Engineer: The target is a DsrE family protein from Sulfolobaceae: MKYLISVLTDPTESRSNMAKVAHAILYAIELKKNGHEVLIYFDGGGIKAVENENLRKYIDLVVKEGLIYGACGYCASPSHIGGKEKIEKIGIRLIGNEDNHLGIAELVNEGYYPIIV

The starting design is an 82-residue minibinder: MKRYGIEQMNIDTADFGEPEYKDFDTIDEAVDYAIEDSKTSDFMPKDFDDVYLLKSDDLAILILWSKDKEDDDIYFIAVWEV

The predicted pose of the binder on its target:
Amino acid sequence: MKYLISVLTDPTESRSNMAKVAHAILYAIELKKNGHEVLIYFDGGGIKAVENENLRKYIDLVVKEGLIYGACGYCASPSHIGGKEKIEKIGIRLIGNEDNHLGIAELVNEGYYPIIV
Amino acid sequence: MKRYGIEQMNIDTADFGEPEYKDFDTIDEAVDYAIEDSKTSDFMPKDFDDVYLLKSDDLAILILWSKDKEDDDIYFIAVWEV
Repeated sequence: MKYLISVLTDPTESRSNMAKVAHAILYAIELKKNGHEVLIYFDGGGIKAVENENLRKYIDLVVKEGLIYGACGYCASPSHIGGKEKIEKIGIRLIGNEDNHLGIAELVNEGYYPIIV
Repeated sequence: MKRYGIEQMNIDTADFGEPEYKDFDTIDEAVDYAIEDSKTSDFMPKDFDDVYLLKSDDLAILILWSKDKEDDDIYFIAVWEV
């Protein structure tokens, strides 16, 4: 099966949100371990997970394991949440840009089952 | 010898243990130490059902599923080269 884990939860808002993002990382690793194809997408406030110091080691590992689709480039643009340079430096590509807000429909059309966290 | 950091996280509560820094020749040795140290840690559960290791040259994540009836949370241990 093909899975897309779309992380919208901002881990900086609460400890509960931090735990939710950590579970998204767990789900990606578990699904991969069980022989599934898995991609993580950071969207909305969830793009803050990419540069979060407490999560950084876990993010770095899932990047190295090829489990990242990308982060929302519209959301990461300076006129919105920002952070696009830091996200790219970590090795996560931007999907879309400040003029092109892309969602998840293209991956769903390719057969990815979406899990929203 | 290389310097490694070791940090535990309870992913259900988002609590973090105190990071430890220690020198080892290889990340495999650091991971072995982190597993043994977790067995006597006040932060970690006393017993694990499953342990899963995901590793690169300079970074490892252990996922630990507790079988402790009093603490059934899931834990990460991160081991990284400083």

Where do they meet?

Analyst: The binder's strands and loops cover a helical face of the target. Target Ala22, Ile25, Leu26, Ile29, Tyr58 and Leu61 form a hydrophobic centre, bordered by charged residues including Arg15, Lys33, Lys57 and Lys64. All structures and outcomes here are computed, so experiments might show something different.

Engineer: Binder Ile63 touches target Leu26 and Ile29, and binder Phe76 touches target Ile25, Leu26 and Tyr58. Is the Ile63Ala, Phe76Thr variant a weaker or stronger partner?

Analyst: Much weaker, by prediction, with no reliable bound arrangement. Both changes remove hydrophobic bulk from the centre, probably leaving it poorly filled.

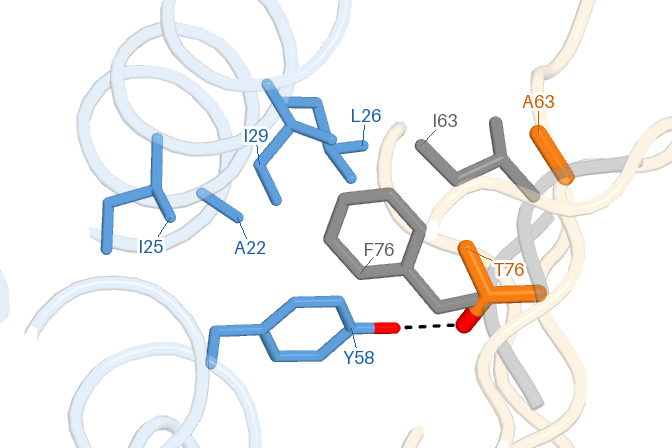
Ile63Ala and Phe76Thr, with old side chains gray, new ones orange, and target residues, including Leu26, Ile29 and Tyr58, blue. The close-ups each come from a single predicted structure, whose polar contacts are dashed; a bond that most other predictions lack is treated as absent in the text.

Engineer: Binder Tyr52 lies against target Ile29 and Lys33. Is Tyr52Met predicted to bind more strongly?

Analyst: No, far more weakly, and its placement is uncertain. Flexible methionine may be a poor substitute for the ring's broad packing surface.

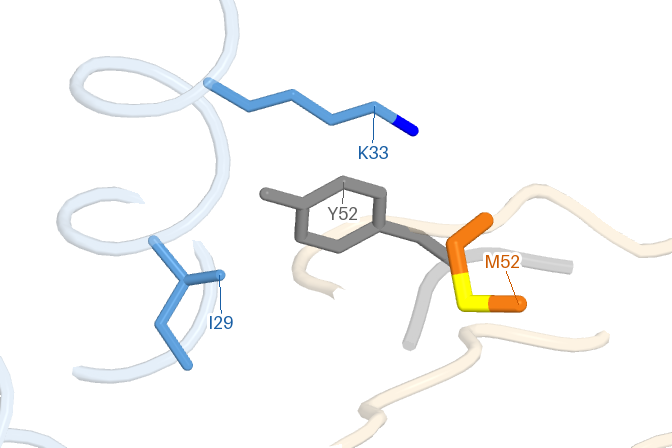
Tyr52Met beside target Ile29 and Lys33.

Engineer: Binder Leu54 meets target Ile29, Leu61 and Glu65. What's the verdict on Leu54Phe, together with Phe76Tyr at the centre?

Analyst: Very unfavourable, with much weaker predicted binding and no dependable pose. The added ring could crowd the helices, or the hydroxyl could be buried without a partner.

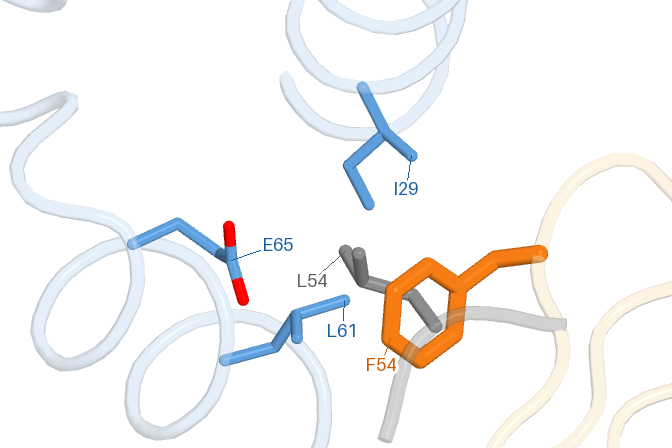
Leu54Phe beside target Ile29, Leu61 and Glu65.

Engineer: Binder Ile74, in a loop, rests on target Leu26. Report the expected outcome of Ile74Asp relative to the parent, the best design so far.

Analyst: Likely severely impaired, and no convincing complex emerges. A carboxylate against leucine would presumably lose hydrophobic contact and be costly to strip of water.

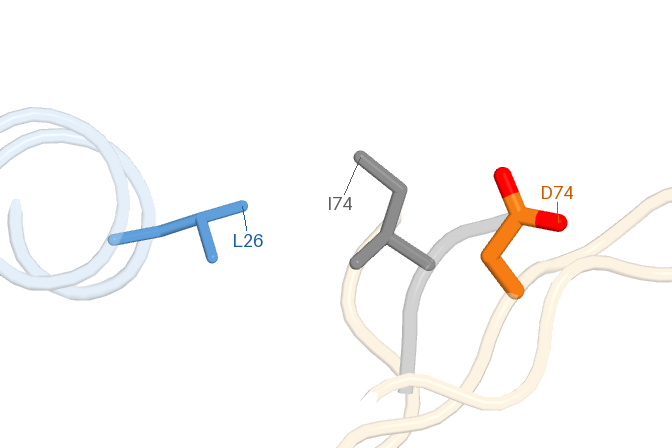
Ile74Asp beside target Leu26.

Engineer: Binder Ala14 touches target Arg15 and Met18, binder Asp58 pairs with target Lys64, and binder Ile61 meets target Tyr58 and Leu61. How would you describe the impact of Ala14Ser, Asp58Glu and Ile61Tyr, plus the central Phe76Tyr?

Analyst: Strongly negative in the prediction, without a trustworthy pose. Two tyrosines might overfill the space around target Tyr58, though any of the four changes could contribute.

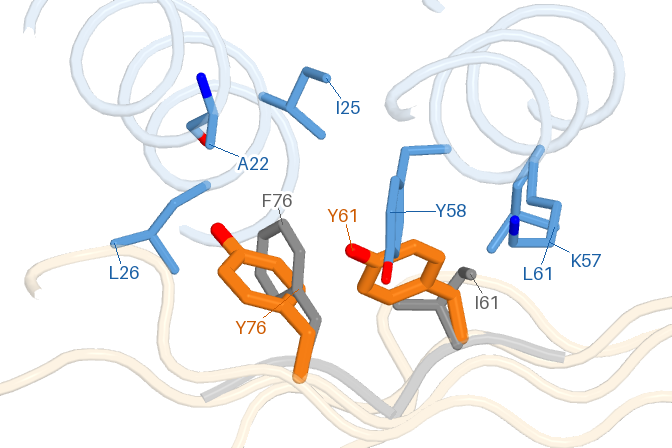
Ile61Tyr and Phe76Tyr, laid onto the parent's pose, near target Leu26, Tyr58 and Leu61.

Engineer: Binder Ala78 shares a strand with the central Phe76 and contacts target Lys57 and Tyr58. Does Phe76Asn with Ala78Ile make a weaker or stronger partner?

Analyst: A far weaker one is predicted, with no settled position. Asparagine brings a polar amide to the hydrophobic centre, and isoleucine may not fit where alanine does.

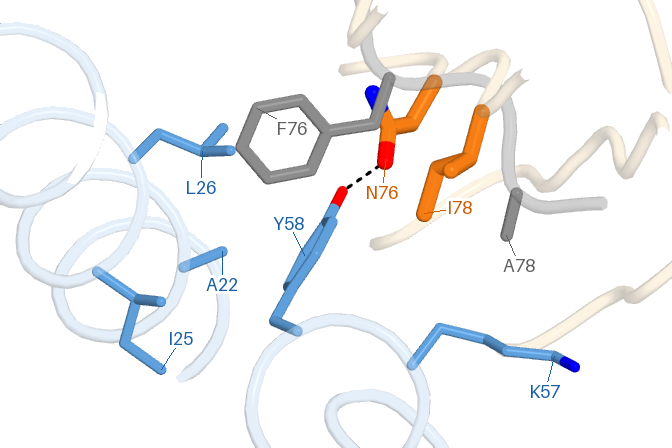
Phe76Asn and Ala78Ile near target Leu26, Lys57 and Tyr58.

Engineer: Take Tyr52Trp, Asp58Glu, Phe76Tyr and Ala78Glu, where the old residues reach target Lys33, Lys64, Leu26 and Lys57 respectively, among others. Is stronger binding predicted?

Analyst: No, much weaker, with no credible complex. Both glutamates could in principle pair with target lysines, but disturbed packing may outweigh that. The individual effects can't be separated.

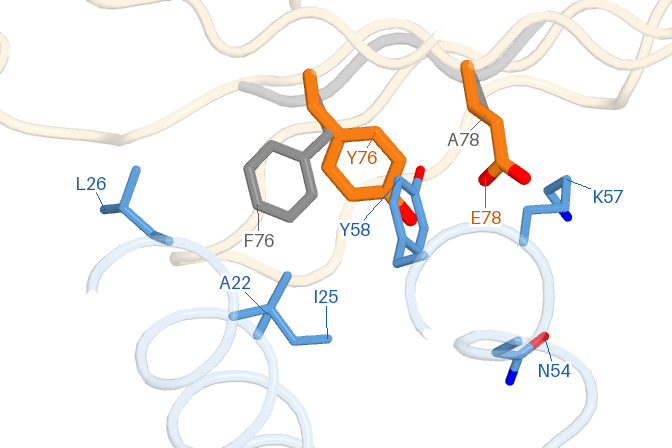
Phe76Tyr and Ala78Glu, laid onto the parent's pose, near target Leu26, Lys57 and Tyr58.

Engineer: Binder Ser56, in a loop, only grazes target Leu61 and Lys64, while binder Ile61 sits on target Tyr58 and Leu61. What's the verdict on Ser56Ala with Ile61Val?

Analyst: Favourable: predicted binding improves, and this variant replaces the starting design as parent. Binder Ala56 settles against target Lys64, and binder Val61 keeps both of isoleucine's partners. Alanine may suit the lysine's hydrocarbon stem, or valine may ease the fit, but neither change is isolated.

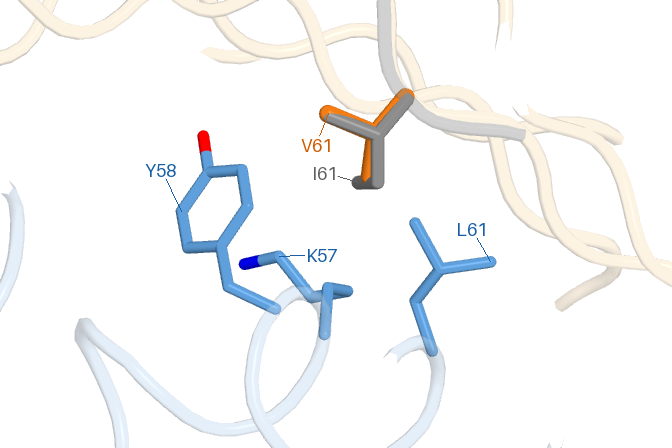
Ile61Val beside target Lys57, Tyr58 and Leu61.

Engineer: Binder Asp12 hydrogen-bonds to target His23, binder Ala56 touches target Lys64, and binder Phe76 and Ala78 share target Tyr58. Report the expected outcome of Asp12Ala, Ala56Ser, Phe76Trp and Ala78Val.

Analyst: Likely far below the parent, with the binding geometry unresolved. Losing a hydrogen bond while enlarging two central side chains is a plausible cause.

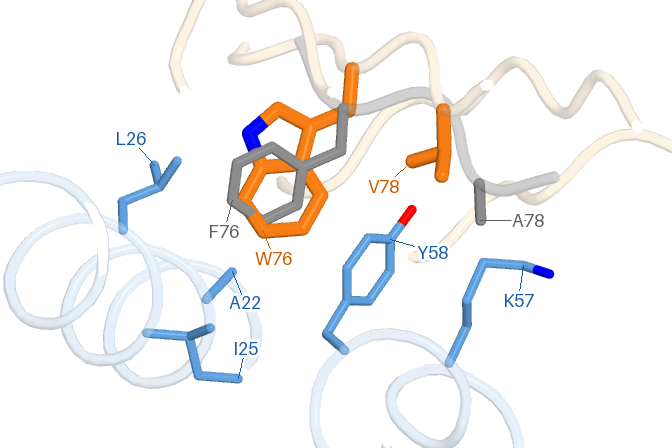
Phe76Trp and Ala78Val near target Leu26, Lys57 and Tyr58.

Engineer: Binder Ile11, in a loop, touches target Ala22, His23 and Leu26, with a backbone hydrogen bond to that histidine. Binder Tyr52 still meets target Ile29 and Lys33. What's the impact of Ile11Thr with Tyr52Glu?

Analyst: Very negative, most likely, and the prediction can't place the binder reliably. Both changes put more polar groups where the target seems to prefer hydrocarbon.

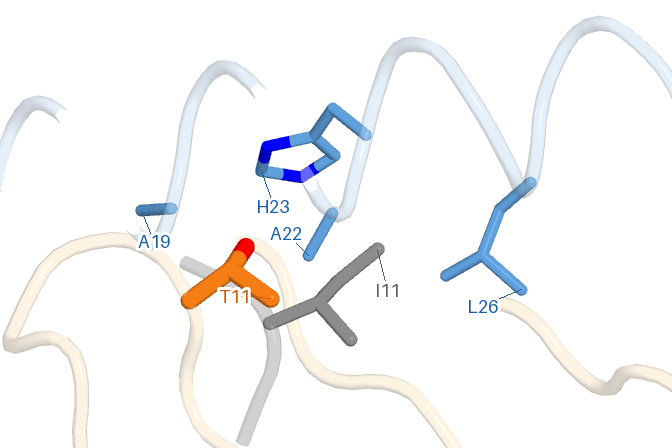
Ile11Thr beside target Ala22, His23 and Leu26.

Engineer: At those same positions, take Ile11Val and Tyr52Leu. Add Ile63Val, over target Leu26 and Ile29, and Glu20Lys, at a strand position with no lasting target contact. Weaker or stronger?

Analyst: Stronger, by prediction, so all four enter the parent. Binder Val11 keeps target Ala22 and His23 but loses the leucine contact and the hydrogen bond. Binder Leu52 meets target Glu30 and Lys33, binder Val63 keeps its partners, and binder Lys20 stays unengaged.

Nearby, binder Leu53 gains a backbone hydrogen bond to target Lys33, and binder Leu54 and Trp65 reach target Lys32 and Leu26 respectively. Smaller hydrophobic side chains may let the sheet sit closer, though no single change can take the credit.

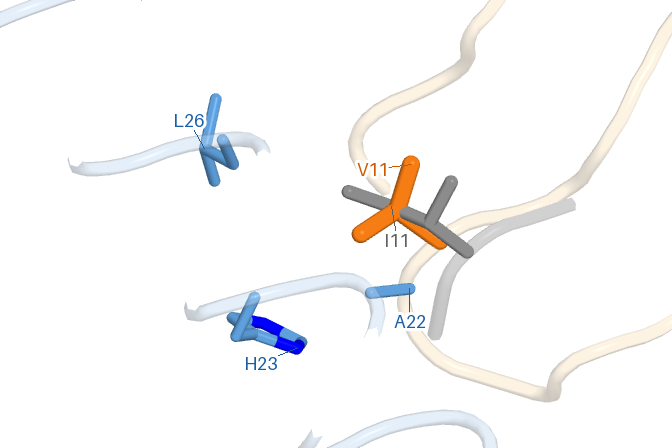
Ile11Val beside target Ala22, His23 and Leu26.

Engineer: Binder Leu59, on a strand, now touches target Asp60, Leu61 and Lys64. Is Leu59Val predicted to bind more strongly?

Analyst: Yes, it is, and it becomes the parent. The valine contacts target Lys57, Asp60 and Leu61, and binder Phe16 picks up target Met18. Target Lys64 switches its salt bridge from binder Asp57 to binder Asp58, which also comes near the like charge of target Asp60. Compact, strand-favouring valine may seat this edge well enough to offset that repulsion.

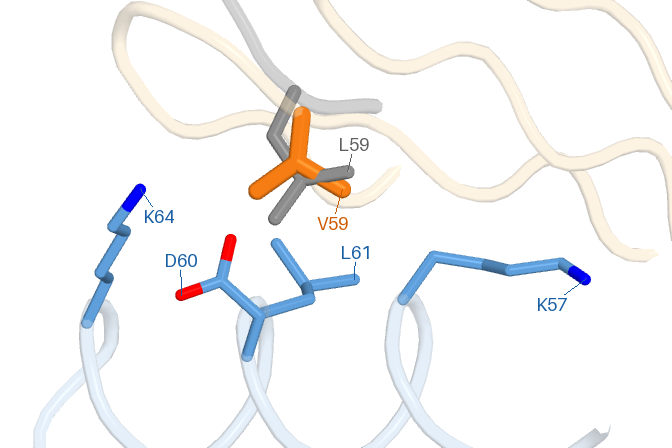
Leu59Val among target Lys57, Asp60, Leu61 and Lys64.

Engineer: Binder Val11 rests on target Ala22 and His23, and binder Leu53 has that backbone bond to target Lys33. What's the verdict on Val11Thr with Leu53Ser?

Analyst: Unfavourable: predicted binding drops sharply, leaving no clear pose. Threonine is about valine's size, so its polarity is a suspect. Serine could still make the backbone bond, but may support the strand less well.

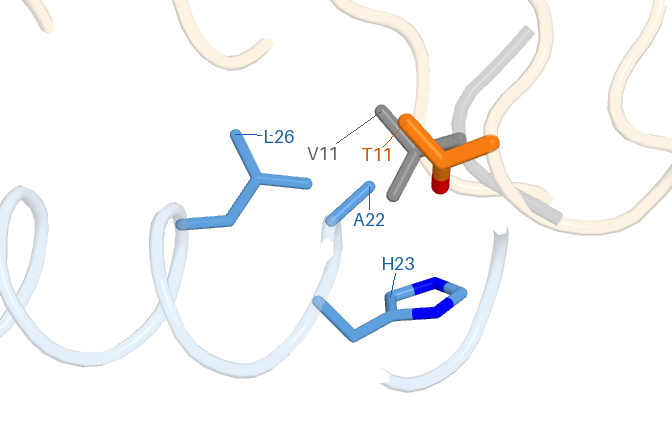
Val11Thr beside target Ala22, His23 and Leu26.

Engineer: Binder Leu54 contacts target Ile29, Lys32, Leu61 and Glu65, while binder Ala60 just brushes target Leu61. Report the expected outcome of Leu54Lys with Ala60Glu.

Analyst: Likely greatly impaired. Binder Lys54 forms a salt bridge with target Glu65 and keeps target Leu61, but loses the other two partners. Binder Glu60 makes no consistent contact. Binder Leu52 loses target Glu30 and Lys33, and binder Leu53 trades its hydrogen bond for contact with target Ile29. The new salt bridge apparently can't repay the disruption along this strand.

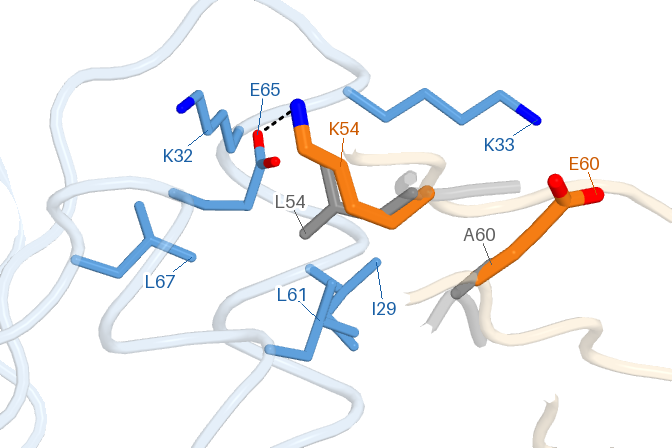
Leu54Lys and Ala60Glu near target Ile29, Lys32, Leu61 and Glu65.

Engineer: Binder Glu7 and Asp58 pair with target Lys57 and Lys64 respectively. Binder Ala14 touches target Arg15, Met18 and Ala19, and binder Val59 touches target Lys57, Asp60 and Leu61. How would you describe the impact of Glu7Asp, Ala14Phe, Asp58Tyr and Val59Trp?

Analyst: Heavily negative, as modelled, with no well-defined complex. Three aromatic rings may be too bulky, while one salt bridge loses its acid and the other has a shorter one.

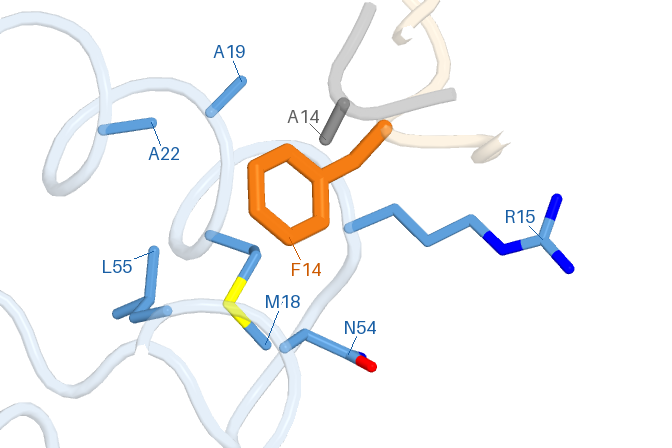
Ala14Phe near target Arg15, Met18 and Ala19.

Engineer: Binder Ala56 leans on target Lys64. Is Ala56Met a weaker or stronger partner?

Analyst: Weaker, the prediction suggests. Methionine keeps that contact and adds target Glu65, but binder Phe16 loses target Met18 and binder Val59 loses target Asp60. The longer side chain may nudge the binder out of position.

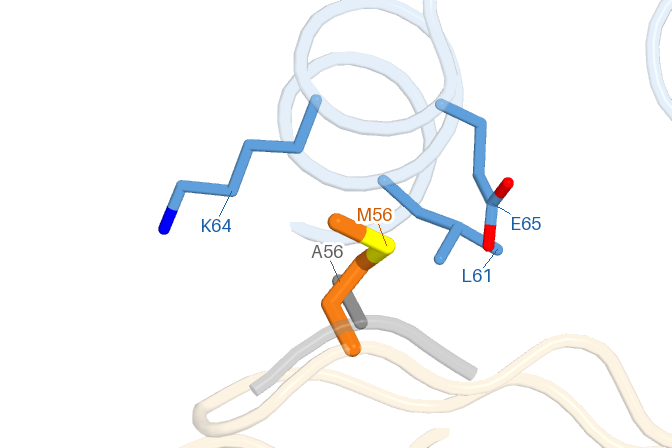
Ala56Met beside target Leu61, Lys64 and Glu65.

Engineer: Binder Ala14, on a strand, lies against target Arg15, Met18 and Ala19. Is Ala14Gln alone predicted to bind more strongly?

Analyst: No, far more weakly, and no reliable placement emerges. The spot probably suits a small nonpolar group, consistent with the poor variants containing serine or phenylalanine there.

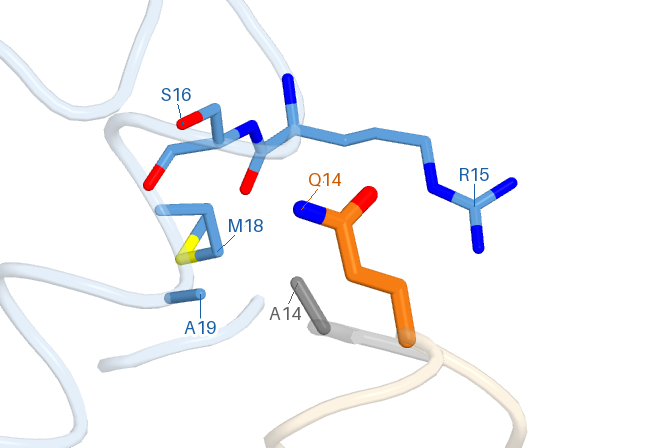
Ala14Gln, laid onto the parent's pose, near target Arg15, Met18 and Ala19.

Engineer: Which design comes out best overall?

Analyst: The one carrying Ile11Val, Glu20Lys, Tyr52Leu, Ser56Ala, Leu59Val, Ile61Val and Ile63Val. It is predicted to bind far better than the start, with a confidently modelled interface: MKRYGIEQMNVDTADFGEPKYKDFDTIDEAVDYAIEDSKTSDFMPKDFDDVLLLKADDVAVLVLWSKDKEDDDIYFIAVWEV

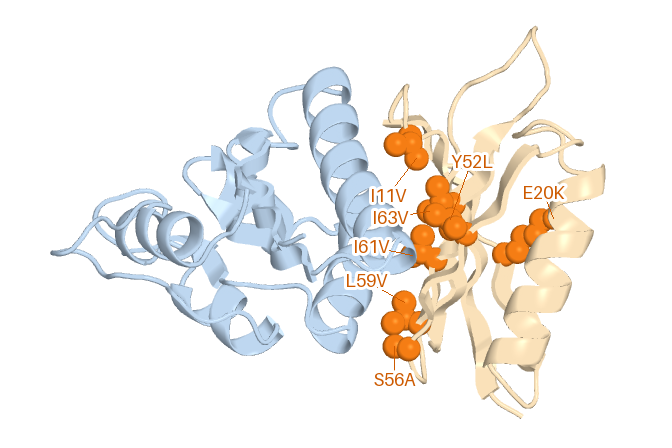
The final complex, with the target pale blue, the binder pale orange and side chains that differ from the start as orange spheres.

Engineer: What does this target want from a binder?

Analyst: The predictions favour a compact hydrophobic face. Binder Phe76 covers target Ala22, Ile25, Leu26 and Tyr58. Every variant replacing it fares much worse, although each carries other changes too. Around it, the favoured binder has valines at 11, 59, 61 and 63, leucines at 52 and 54, isoleucine at 74, and alanines at 14, 56 and 78. Among the changes kept, only Leu59Val is shown to help by itself.

At the rim, binder Glu7, Asp15 and Asp58 form modelled salt bridges with target Lys57, Arg15 and Lys64 respectively, and binder Asp12 hydrogen-bonds to target His23. Binder Met9, Phe16, Trp65 and Trp80 add packing. The individual worth of these contacts is untested.

The predictions argue against polar or charged groups over the hydrophobic centre, longer side chains at the binder's interface alanines, and drastic trimming at the core. They favour modestly smaller side chains that stay hydrophobic, and an added contact counts for little if it unsettles the rest of the interface.